Student: The target is the antitoxin Xre/MbcA/ParS-like toxin-binding domain-containing protein from Lysobacter ruishenii.

Target sequence: MDGADGTASEVAPGEVLAKAVGRAAAWLGLSDQELLQALELQAPSGELEAGSTAWHSALSLIHLAYRLEHLAGDQHGAQQWLRGSNVGLGRPPIERLVEPGGASALLDYTHTFYR

Starting nanobody, numbered sequentially: DVQLQESGGGLVQAGGSLRLSCAASGSIFMMIAIGWWRQAPGKEREFVARITTDETTQLADSVKGRFTISIDSAENTLALQMNRLKPEDTAVYYCFAILDRRYWGQGTQVTVSS

Tutor: All structures and binding effects here are computed rather than measured, so they may be mistaken.

Student: In the nanobody, Thr53 of CDR2 rests against target Lys19 and Ala20 and has a backbone hydrogen bond to Arg23. What does Thr53→Arg do?

Tutor: It is predicted to be very harmful, leaving no reliable binding arrangement. A long, positive side chain probably suits neither the space nor the charge beside target Lys19 and Arg23.

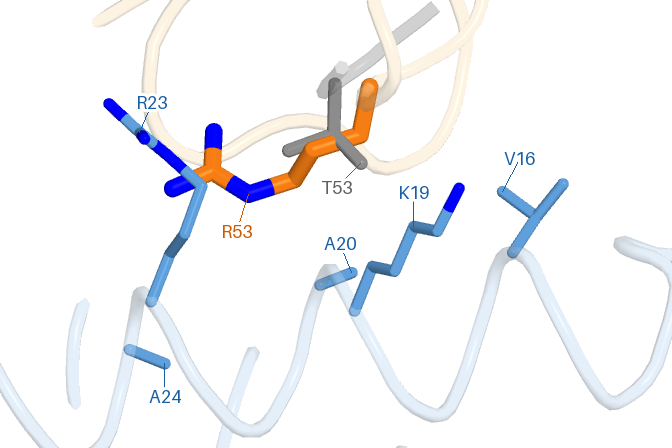
Thr53→Arg, with the old side chain gray, the new one orange, and target residues including Lys19, Ala20 and Arg23 blue. Each close-up shows one of several predicted models, with close polar atoms joined by dashes; the discussion ignores those that don't recur across predictions.

Student: What about Leu99→Tyr in CDR3, where leucine lies against target His63 and Tyr66?

Tutor: That variant is far inferior by the score and cannot be placed with confidence. The larger, rigid ring may not fit where leucine does.

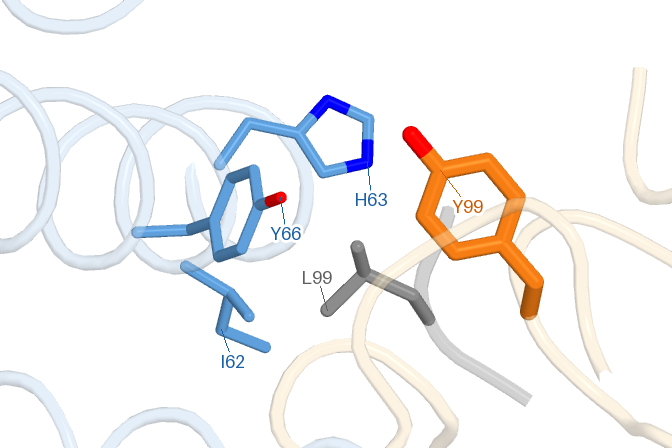
Leu99→Tyr beside target Ile62, His63 and Tyr66.

Student: Met31 in CDR1 touches target Tyr66, and Asp54 in CDR2 forms a salt bridge with target Lys19. How does Met31→Trp/Asp54→Trp fare?

Tutor: The pair is predicted to be very harmful, and the docking becomes uncertain. Added bulk or the lost charge pair could be responsible, but neither change is isolated.

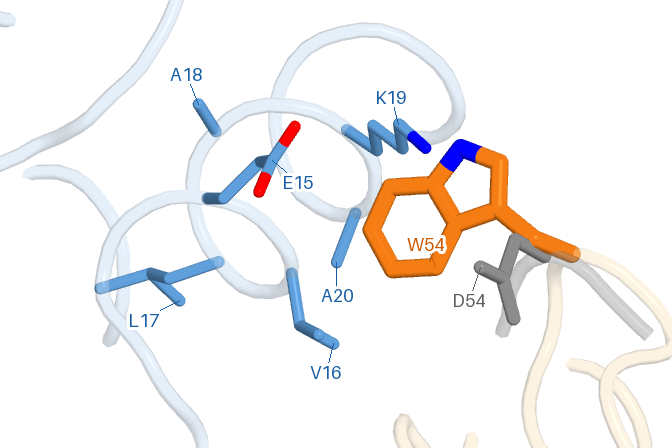
Asp54→Trp, overlaid on the earlier design's pose, near target Glu15, Val16 and Lys19.

Student: And Arg101→Leu, at a CDR3 position that only grazes target Ala4?

Tutor: It is predicted to be harmless, without real benefit. Leucine settles against target Ala4 and binder Ile98 reaches target Ala8, but these contacts apparently add little. The parent sequence stays.

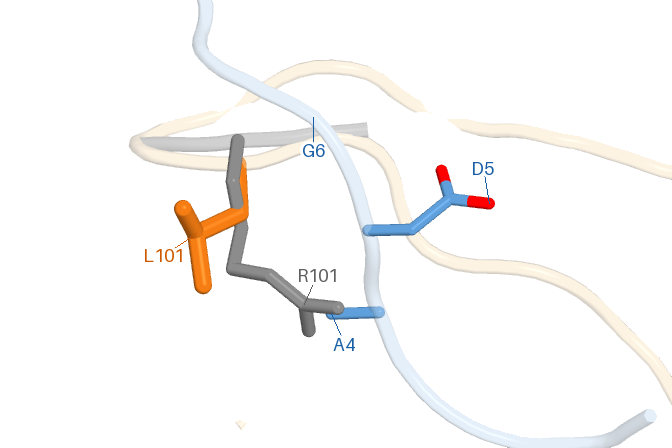
Arg101→Leu near target Ala4, Asp5 and Gly6.

Student: Asp100 in CDR3 sits against target His63. What happens with Asp100→Leu?

Tutor: By the score it is far inferior, with no dependable placement. The spot beside that histidine may need a small or polar partner.

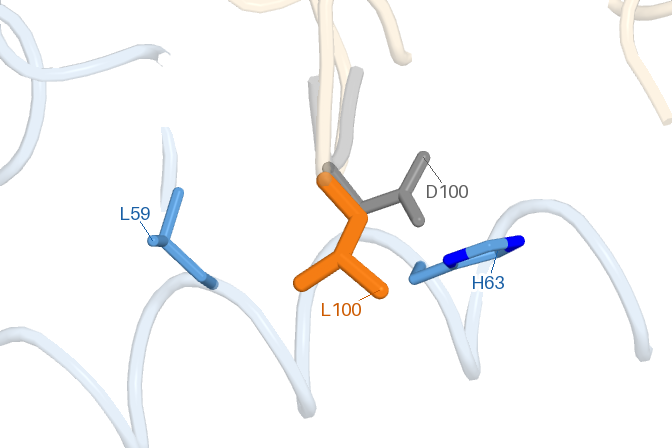
Asp100→Leu beside target Leu59 and His63.

Student: How about Phe29→Asn/Asp100→Ser? Phe29 in CDR1 leans on target Arg23, and Asp100 on target His63.

Tutor: Together they are predicted to be harmless, and neither is kept. Serine hydrogen-bonds to target His63, while asparagine hardly reaches Arg23. A gain may offset a loss, or both may matter little.

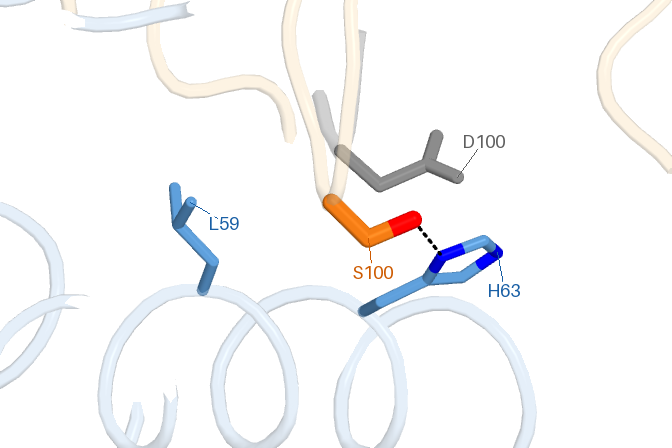
Asp100→Ser beside target Leu59 and His63.

Student: What of Thr53→Ala, replacing the threonine that meets target Lys19, Ala20 and Arg23?

Tutor: It is predicted to be very helpful, and this variant becomes the parent sequence. Alanine keeps the Ala20 contact and the backbone bond to Arg23. Binder Met31 and Asp1 gain backbone hydrogen bonds to target Arg23 and Tyr66, respectively, and binder Thr52 meets target Val16, although Asp54 loses its salt bridge. A compact side chain without a hydroxyl probably sits more comfortably on this helix.

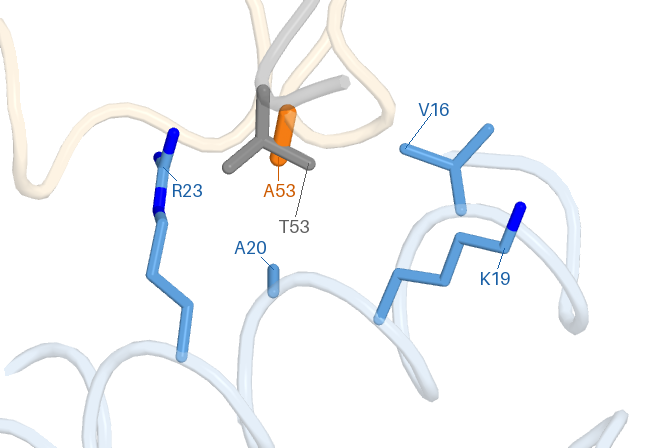
Thr53→Ala among target Val16, Lys19, Ala20 and Arg23.

Student: Binder Met31 now has that bond to target Arg23 as well as touching Tyr66. What does Met31→Leu do?

Tutor: It is inferior by the score. Leucine still touches target Tyr66, but both newly gained backbone bonds disappear. Its branching may displace a loop that flexible methionine allows to settle.

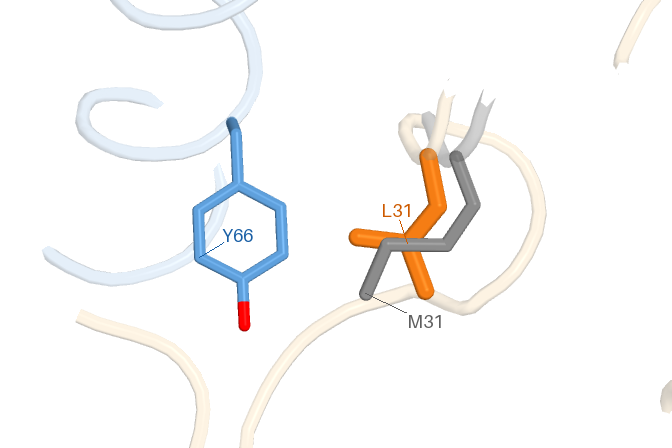
Met31→Leu beside target Tyr66.

Student: In this parent sequence, Arg102 of CDR3 just brushes target Ala4 and Gly6. And Arg102→Met?

Tutor: That is predicted to be harmful. Methionine lies against target Gly3 instead, and the contacts do not explain the decline.

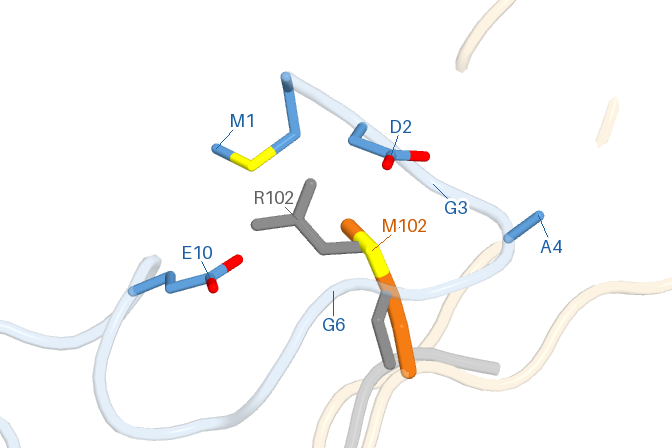
Arg102→Met near target Gly3, Ala4 and Gly6.

Student: Gly26→Val/Arg102→Asn replaces the same arginine and a CDR1 glycine with a backbone hydrogen bond to target Tyr66. What follows?

Tutor: The variant is far inferior by the score, and no convincing complex emerges. Valine may crowd the tyrosine or strain the loop, though the asparagine could also contribute.

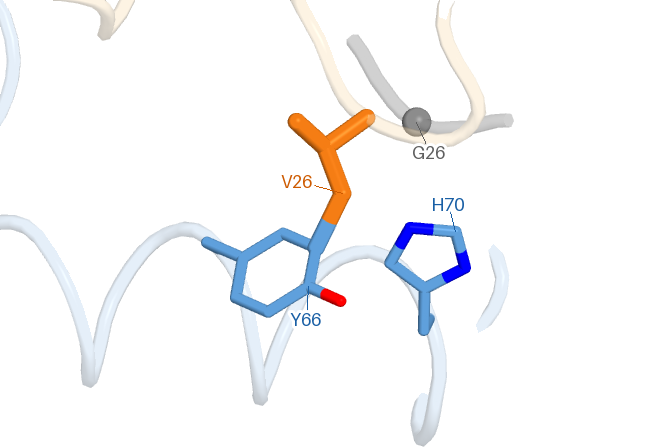
Gly26→Val near target Tyr66 and His70.

Student: What about Met30→Phe/Asp100→Ser? Met30 in CDR1 nestles among target Trp27, Ala65 and Tyr66, while Asp100 touches target His63.

Tutor: This pair is superior by the score, so both enter the parent sequence. Phenylalanine keeps methionine's partners and adds target Ala24 and Glu69, plausibly filling a largely hydrophobic pocket better. Serine again hydrogen-bonds to target His63. Neither change appears alone, so the credit cannot be divided.

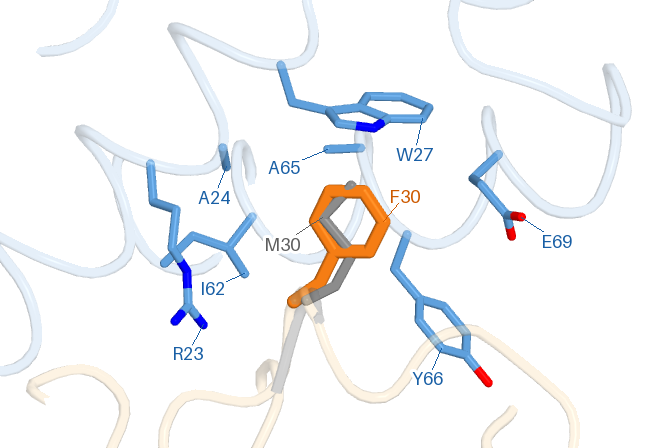
Met30→Phe among target Ala24, Trp27, Ala65, Tyr66 and Glu69.

Student: With phenylalanine in that pocket, how does Phe30→Trp compare?

Tutor: It is predicted to be harmful. Tryptophan reaches target Ile62 and hydrogen-bonds to Glu69, but binder Phe29 loses target Trp27, Thr52 loses target Val16, and Met31 loses its backbone bond. The larger ring seems to gain contacts at its neighbors' expense.

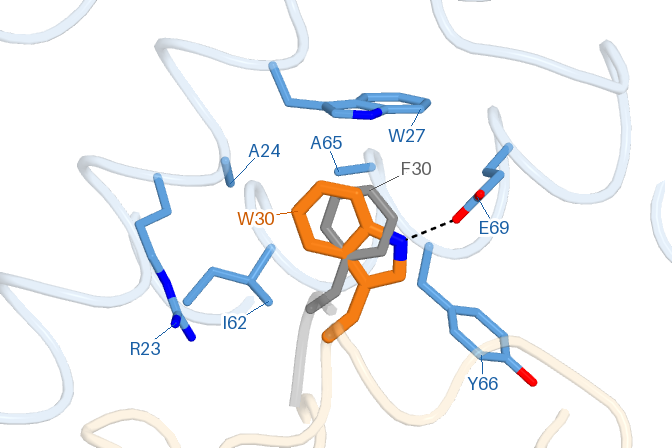
Phe30→Trp among target Trp27, Ile62, Tyr66 and Glu69.

Student: Ala33 in CDR1 has no consistent contact with the target. What does Ala33→Glu do?

Tutor: It is predicted to be harmless and is not retained. Glutamate finds no lasting partner either, which probably explains the indifference.

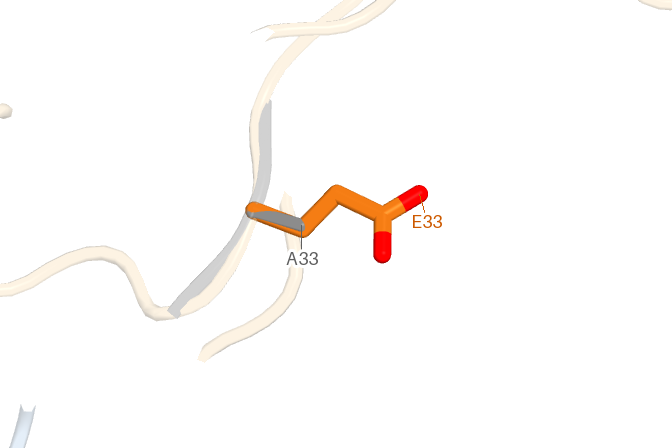
Ala33→Glu, with no target residue near enough to draw.

Student: And Ile98→Glu, where the CDR3 isoleucine touches target Ala8 and Val11?

Tutor: By the score it is about level, so the parent sequence stands. The binder shifts, and glutamate only skims target Ala12. The isoleucine's hydrophobic contacts appear dispensable.

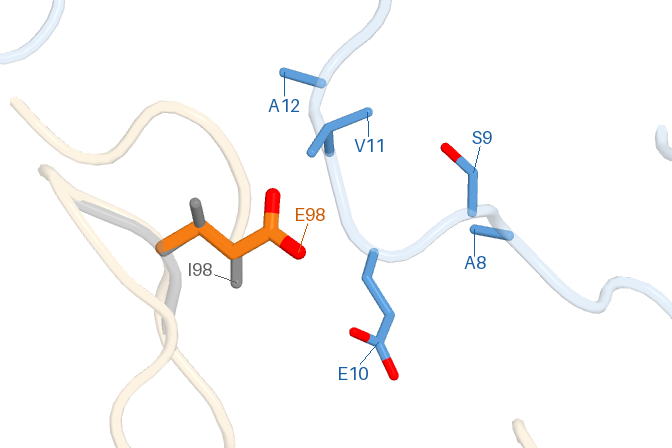
Ile98→Glu near target Ala8, Val11 and Ala12.

Student: Ala53→Val/Ile98→Asp alters that isoleucine and the alanine meeting target Ala20 and Arg23. How does it fare?

Tutor: The combination is predicted to be harmless but is not carried forward. Valine touches target Val16, Ala20 and Arg23, and aspartate touches Val11. Binder Asp54 regains its salt bridge, while Met31's backbone bond and Thr52's contact are lost. Since valine is about threonine's size, polarity may have been threonine's drawback, though the paired change clouds that inference.

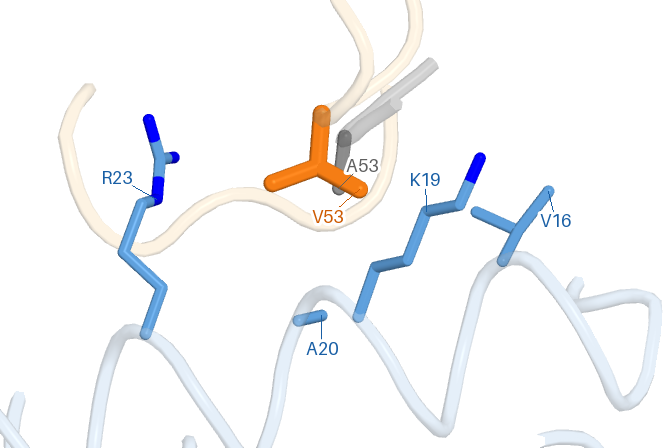
Ala53→Val among target Val16, Lys19, Ala20 and Arg23.

Student: What about Gly26→Ser alone, at the glycine whose backbone bonds to target Tyr66?

Tutor: It is predicted to be very harmful. Serine touches the tyrosine without that hydrogen bond, and binder Asp1 loses its salt bridge to target Arg67. The loop may need glycine's tiny size or backbone freedom.

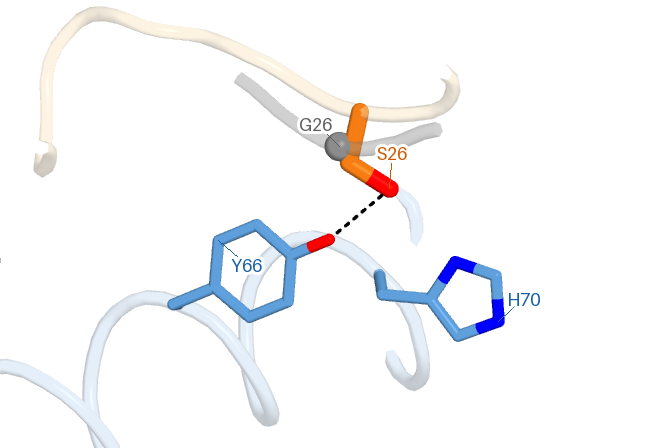
Gly26→Ser near target Tyr66 and His70.

Student: Which design comes out best overall?

Tutor: The one carrying Met30→Phe/Thr53→Ala/Asp100→Ser. It is far superior to the start by the score, and its interface is confidently predicted.

Final sequence: DVQLQESGGGLVQAGGSLRLSCAASGSIFFMIAIGWWRQAPGKEREFVARITADETTQLADSVKGRFTISIDSAENTLALQMNRLKPEDTAVYYCFAILSRRYWGQGTQVTVSS

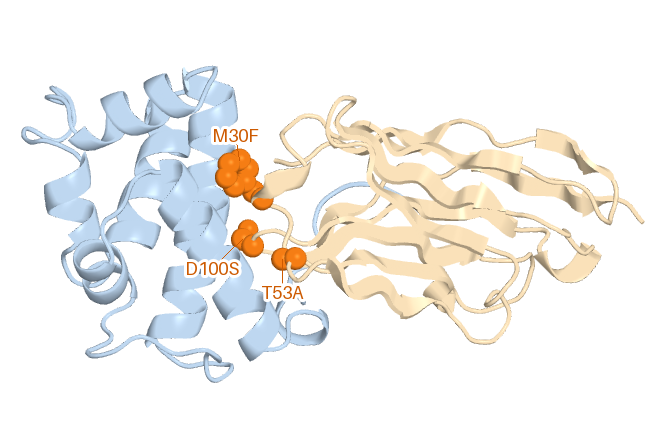
The whole final complex, with the target pale blue, the binder pale orange, and side chains that differ from the start as orange spheres.

Student: So what does this target want from a binder?

Tutor: The predictions favor a close fit against its helices, around target Ala20, Arg23, Trp27, His63 and Tyr66. On the binder, that means a compact nonpolar residue at 53, with alanine best supported, plus glycine at 26, methionine at 31 and leucine at 99. They also favor phenylalanine at 30 together with a small, polar serine at 100, and keeping Arg102. Positions 33, 98 and 101 tolerate the changes tried without benefiting.

They disfavor arginine at 53, tyrosine at 99, tryptophan at 30, leucine at 31 or 100, and even a small side chain at 26. Extra contacts alone do not promise better predicted binding, especially when they cost the loops their backbone hydrogen bonds to target Arg23 and Tyr66.